Antibody Fv variants against RelE

The target was the addiction module toxin RelE from the Terrabacteria group: MPEFQLVPSKRFEDDFRELPKKIQSQVLKALDRIKTDPYHGQKLRGVKIGQYRYRVGDYRIRYDIERLAIYLHVVRHRSEVYRK

Starting Fv, with the heavy chain (HC) and light chain (LC) each numbered sequentially: VH: QVQLVESGGGVVRPGRSLRLSCAASGFTFSKYLMNWVRQAPGKGLEWVAYITKPLGIIYYRDSVKGRFTISRDDSKNTLYLQMNSLRTEDTAVYYCARTNRDYDPFGIYISLMDVWGLGTTVTVSS VL: DIVMTQSPLSLSVTPGEPASISCRSSQSLLGRGGNSFLDWYLQKPGHSPQLLIYLASKRFSGVPDRFSGSGSGTEYTLKISRVEAEDVGVYYCMQTRLIPLTFGQGTKLEIK

Backbone model:
Amino acid sequence: MPEFQLVPSKRFEDDFRELPKKIQSQVLKALDRIKTDPYHGQKLRGVKIGQYRYRVGDYRIRYDIERLAIYLHVVRHRSEVYRK
Amino acid sequence: QVQLVESGGGVVRPGRSLRLSCAASGFTFSKYLMNWVRQAPGKGLEWVAYITKPLGIIYYRDSVKGRFTISRDDSKNTLYLQMNSLRTEDTAVYYCARTNRDYDPFGIYISLMDVWGLGTTVTVSS
Amino acid sequence: DIVMTQSPLSLSVTPGEPASISCRSSQSLLGRGGNSFLDWYLQKPGHSPQLLIYLASKRFSGVPDRFSGSGSGTEYTLKISRVEAEDVGVYYCMQTRLIPLTFGQGTKLEIK
């Protein structure tokens, strides 16, 4: 199987940097799962950027899939929804 | 002033090891993706590896996987390349380069190798 | 791997005349948002590379407006409207669409 490539934005890395340490560990595990099967995430309708969402406790990873590239946009608390 | 300076190059026989260093100054090193790019004598540019922070995502070109290890020490503002099992085809000038990653005002993803070092020469010959 | 092919590999230009360099990719560099993940670099003699153009057409800070980039999909062009002596060197296109990041072979620009 072709290998998917994680492509984190600076914004994603800044978000990650500010997460609690426990959540950082859980996000790293989630990224391994996303890399293995990126289509397992929830696909959102009506969204042009960050069409996939993956739950990590109370946090959400937003990403897009373009061929073998997985663009990681943000990781935010569920209460910081939506626009960003 | 933003600057990258490579060191650690030299002349070695095939099968030996070298460790390259890239000292960074003038910017917040921990916020940037860092690359190694090489250029064989009389040849073009060839990307080797990169490493992100804080996620620590690492990618290598296939020809160096298992032999080269990219790493960084953000407390020392230094990027490293450990090169093991060197081959004659690894002979090159090695550059470090930082990648500035951001979104522009219209949400378009930008990934720019905007600062390059001076290079350090690695020669692998029998 | 995405293979990048430049033409010509060498170019000799009279000062003040235009120059054009082509870059072709083995796969589309176009992203879903309409971005073209293609950058141009100049390596002047004895120097490390410097960024000129990103996202196929955007000039990097401090790059003169005589440099312009265009193209989409698999075909890209760098143009210099009036070549100056300081433009001598080797020009590289590079794709940033997929790992491994890959460069074209380079185009050497010389002054007649």

All structures and outcomes described here came from computed predictions, and no affinity was measured.

The first variant was HC p.Pro54Arg/p.Arg101Glu. HC Pro54 lay against target Glu13, Phe16 and Arg17, while HC Arg101 hydrogen-bonded to the backbone of target Pro8. The variant was predicted to bind far worse than the starting baseline. It could not be placed reliably on the target, so contacts offered no explanation.

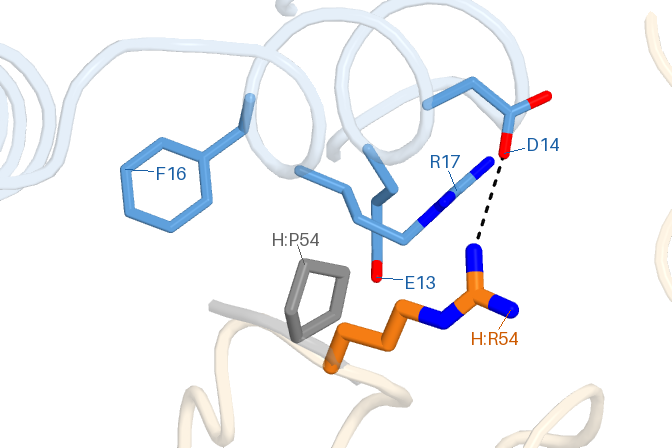
HC p.Pro54Arg, with the old side chain in gray, the new one in orange, and target Glu13, Asp14, Phe16 and Arg17 in blue. Each close-up shows one of several predicted models, with close polar atoms joined by dashes; the text follows the consensus of the predictions, so the two can differ.

HC p.Pro54Ile/p.Arg101Trp put hydrophobic side chains at the same two contact points. This was a poorer predicted binder, again with an uncertain binding mode. Crowding at the target helix or loss of the arginine's hydrogen bond could have contributed in both variants.

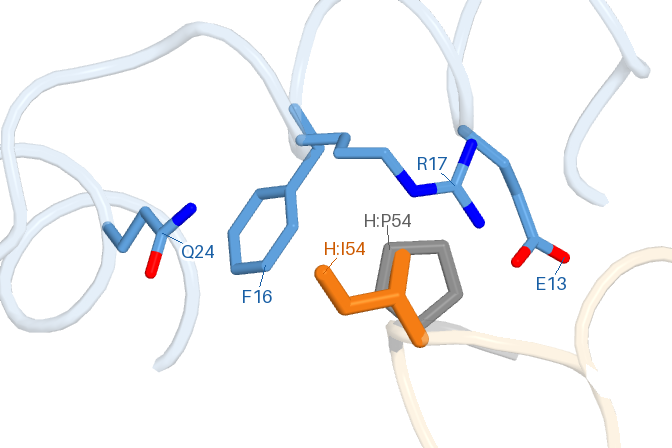
HC p.Pro54Ile beside target Glu13, Phe16, Arg17 and Gln24.

In HC p.Leu55Phe/LC p.Gln27Tyr, the original leucine nestled among target Pro8, Phe12 and Phe16, and the glutamine only grazed target Arg67. The pair was expected to reduce affinity sharply. No dependable complex emerged, though a rigid ring may have fitted the leucine's hydrophobic site poorly.

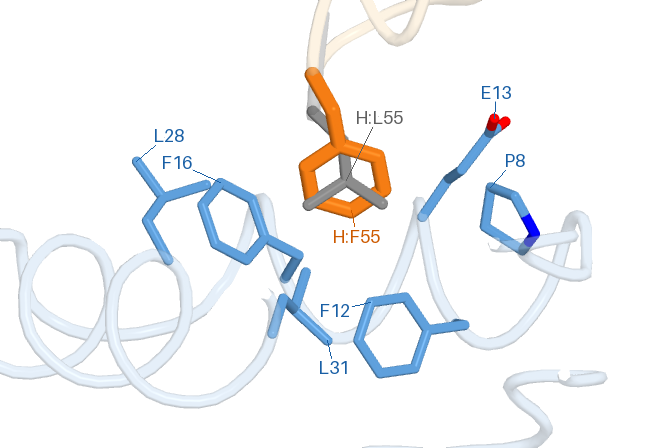
HC p.Leu55Phe among target Pro8, Phe12, Phe16 and Leu31.

HC p.Leu55Ala/LC p.Leu98Trp shortened that same leucine and enlarged LC Leu98, which rested on target Leu68. Predicted binding was much worse, and the Fv's placement was unresolved. An underfilled hydrophobic site and an oversized tryptophan were both plausible causes.

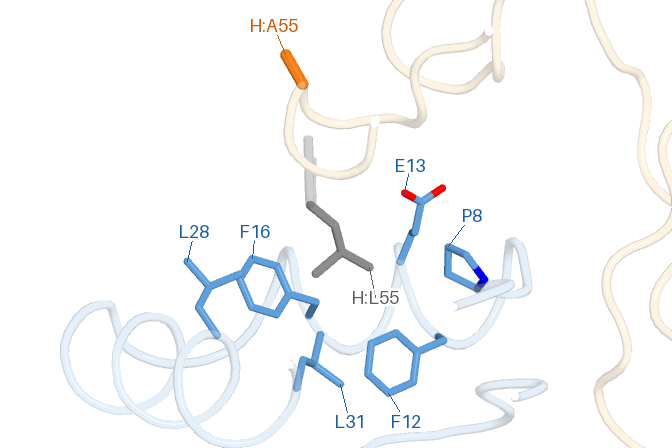
HC p.Leu55Ala, overlaid on the baseline pose, with target Pro8, Phe12, Phe16 and Leu31.

HC p.Lys53Gly/p.Pro54Ala replaced a lysine that skimmed target Glu13 and Arg17, along with the proline lying on that helix. The result was a better predicted binder and became the baseline. The backbones of HC Gly53 and Leu55 now hydrogen-bonded to target Glu13, HC Ala54 touched target Phe16 and Arg17, and HC Thr52 reached target Pro8. Together, the smaller residues probably let the loop turn its backbone toward the carboxylate.

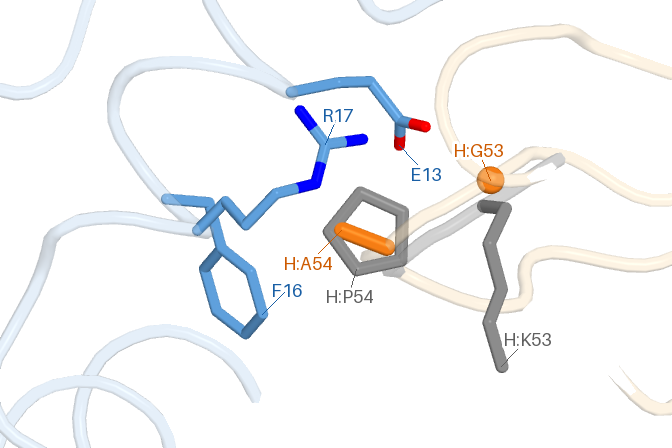
HC p.Lys53Gly/p.Pro54Ala facing target Glu13, Phe16 and Arg17.

LC p.Gly33Leu added a side chain where there had been no lasting target contact. The substitution was expected to enhance affinity and was carried forward. The leucine lay against target Lys48, although LC Arg32 stopped packing against target Asp64. The benefit likely came from covering the hydrocarbon part of the lysine.

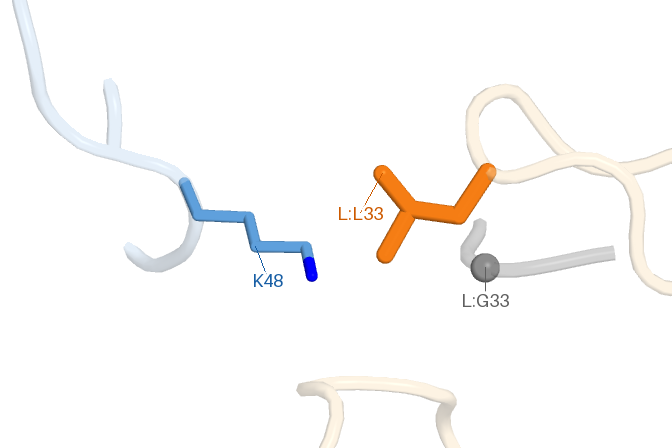
LC p.Gly33Leu next to target Lys48.

HC p.Tyr109Phe/LC p.Phe37Tyr removed a hydroxyl from a ring touching target Val7, Ser9 and Tyr71, and added one to a ring that brushed target Glu66 and Tyr71. This variant was predicted to bind better and became the baseline. HC Phe109 kept the same partners, LC Tyr37 settled against target Tyr71, and LC Arg32 regained its packing with target Asp64. A closer aromatic fit may have been responsible, but neither substitution was tested alone.

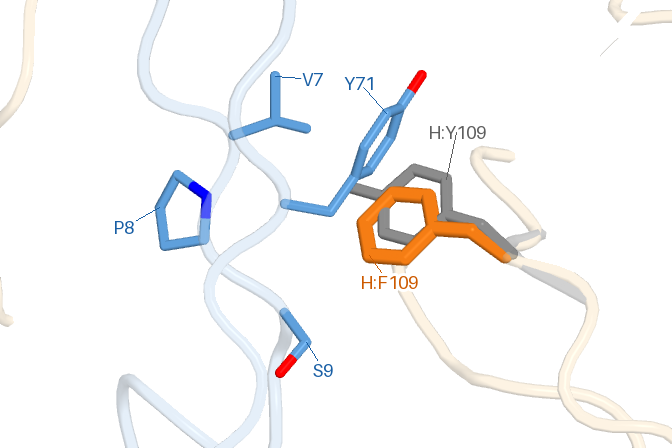
HC p.Tyr109Phe with target Val7, Pro8, Ser9 and Tyr71.

HC p.Phe106Gly removed the ring from a residue whose backbone hydrogen-bonded to target Lys48. Predicted binding was essentially unchanged, and the baseline stood. Glycine made no persistent contact, suggesting that both the ring and the bond were dispensable.

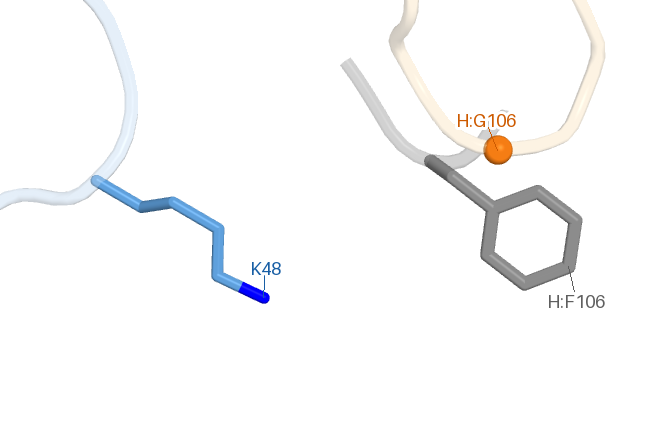
HC p.Phe106Gly near target Lys48.

Next came HC p.Ala54Tyr/p.Gly107Asp. In the baseline, the alanine touched target Arg17 and bonded through its backbone to target Glu13, while the glycine scarcely reached target Ile49. The pair was expected to hurt. HC Tyr54 lay on target Phe16 and Arg17 without that backbone bond, and HC Asp107 contacted target Ser9 and the Arg11 backbone. Among other shifts, HC Leu55 lost target Leu31 and HC Tyr103 lost target Ser9, so the larger residues may have unseated their neighbors.

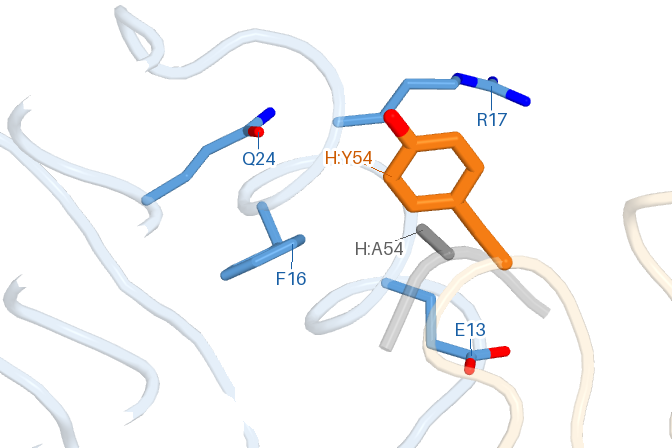
HC p.Ala54Tyr alongside target Glu13, Phe16, Arg17 and Gln24.

LC p.Tyr37Glu exchanged the ring resting on target Tyr71 for a carboxylate. It gave a poorer predicted binder. The glutamate hydrogen-bonded to that tyrosine, and HC Arg101 lost its bond to target Pro8. A polar link apparently could not replace aromatic packing here.

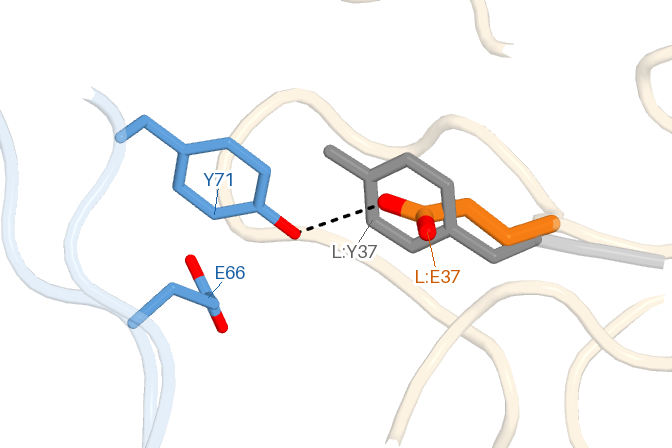
LC p.Tyr37Glu with target Glu66 and Tyr71.

HC p.Tyr32Phe took the hydroxyl from a tyrosine that both leaned on and hydrogen-bonded to target Lys10. The substitution was expected to be neutral and was not kept. Phenylalanine made only glancing contact with the lysine. Either the bond was worth little, or gains elsewhere, including one from LC Arg32 to target Gln51, offset it.

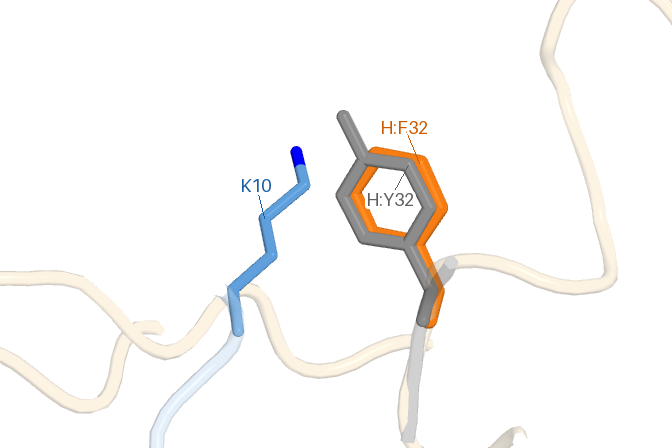
HC p.Tyr32Phe beside target Lys10.

HC p.Tyr50Asn/p.Tyr59Asn replaced two rings. HC Tyr50 just reached target Leu6, whereas HC Tyr59 bonded to that residue's backbone and lay against target Gln5. The variant was predicted to bind about as well as the baseline, which was retained. Neither asparagine held a target contact, implying that these tyrosines contributed little.

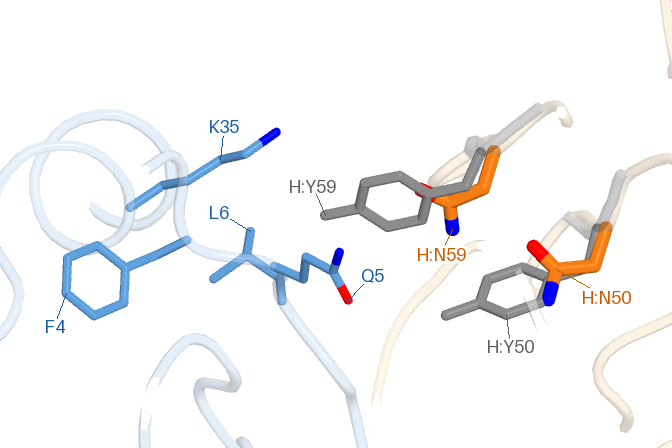
HC p.Tyr50Asn/p.Tyr59Asn near target Phe4, Gln5, Leu6 and Lys35.

HC p.Asn100His/LC p.Leu33Asn changed an asparagine hydrogen-bonded to target Lys10 and the leucine covering target Lys48. This was a far poorer predicted binder. Neither new residue engaged the target steadily, and HC Tyr32, Tyr103 and Phe106 also lost interactions. Given the leucine's earlier benefit, its removal probably mattered, though the histidine may have added to the cost.

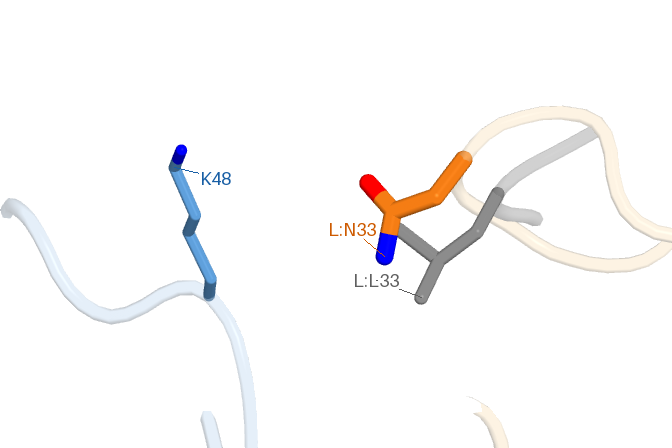
LC p.Leu33Asn next to target Lys48.

HC p.Thr52His enlarged a residue that touched target Pro8 and hydrogen-bonded to target Glu13. It was expected to reduce affinity. Histidine touched both but made no hydrogen bond, and the backbone bonds from HC Ala54 and Leu55 to the glutamate disappeared. The ring likely disturbed the loop's close fit around the carboxylate.

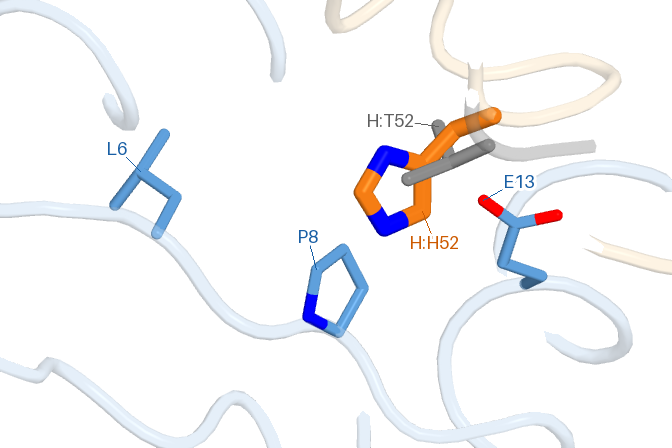
HC p.Thr52His with target Leu6, Pro8 and Glu13.

In HC p.Gly53Arg/LC p.Ile99Leu, the original glycine made a backbone bond to target Glu13, and the isoleucine held target Gln5 through packing and a backbone bond. The variant was predicted to bind worse. Leucine preserved the isoleucine's contacts, and arginine added several, including a salt bridge to target Glu13. However, HC Tyr32, Tyr103 and Phe106 lost interactions with target Lys10, Ile49 and Lys48, respectively, perhaps because accommodating the long side chain shifted other loops.

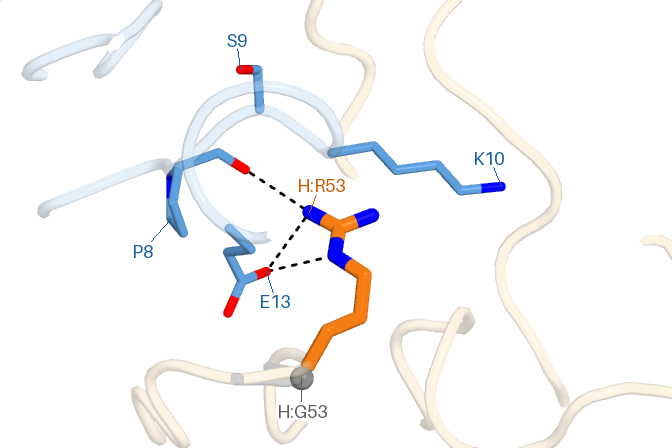
HC p.Gly53Arg among target Pro8, Ser9, Lys10 and Glu13.

LC p.Arg97Tyr/p.Ile99Gln changed that same isoleucine and an arginine that bonded to the target Glu66 backbone while lying close to the like-charged target Arg67. Predicted affinity stayed about level, so the baseline remained. Tyrosine bonded to the backbones of target Glu66 and Leu68, and glutamine kept the contacts with target Gln5. Any relief of charge repulsion may have been balanced elsewhere, as HC Arg101 lost its bond to target Pro8.

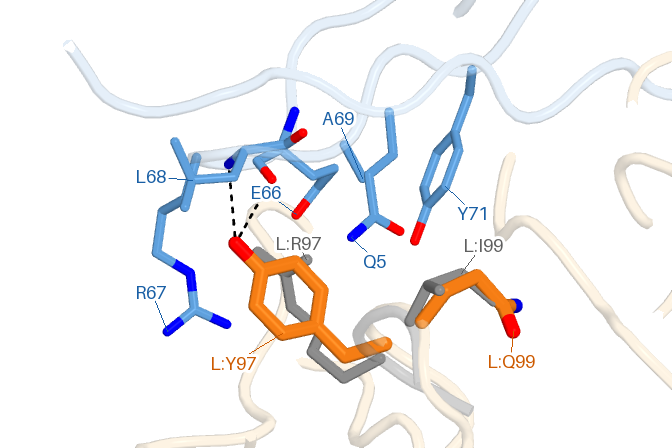
LC p.Arg97Tyr/p.Ile99Gln with target Gln5, Glu66, Arg67, Leu68 and Ala69.

The best design carried HC p.Lys53Gly/p.Pro54Ala/p.Tyr109Phe and LC p.Gly33Leu/p.Phe37Tyr. It had a confidently modelled interface and was predicted to bind far better than the start: VH: QVQLVESGGGVVRPGRSLRLSCAASGFTFSKYLMNWVRQAPGKGLEWVAYITGALGIIYYRDSVKGRFTISRDDSKNTLYLQMNSLRTEDTAVYYCARTNRDYDPFGIFISLMDVWGLGTTVTVSS VL: DIVMTQSPLSLSVTPGEPASISCRSSQSLLGRLGNSYLDWYLQKPGHSPQLLIYLASKRFSGVPDRFSGSGSGTEYTLKISRVEAEDVGVYYCMQTRLIPLTFGQGTKLEIK

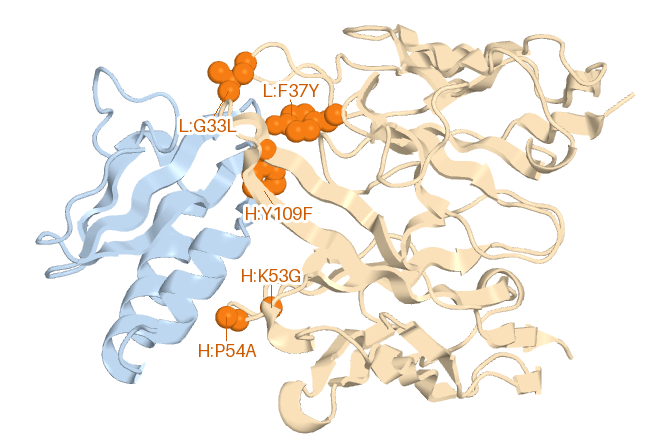
The final complex, with the target in pale blue, the Fv in pale orange and side chains that differ from the start as orange spheres.

Overall, the predictions favored a compact loop against the target helix, with HC Thr52, Gly53 and Ala54 hydrogen-bonding to target Glu13 and HC Leu55 filling the hydrophobic patch at target Pro8, Phe12 and Phe16. They also favored aromatic rings at HC 109 and LC 37 around target Tyr71, and a nonpolar side chain at LC 33 against target Lys48. HC Arg101 and LC Leu98 looked worth preserving, although they were only changed in pairs.

HC 32, 50, 59 and 106 tolerated the substitutions tried, as did LC 97 and 99 when changed together. The predictions argued against bulky residues at HC 52 to 54, a carboxylate at LC 37 and, less certainly, resizing HC Leu55 or placing a short polar residue at LC 33.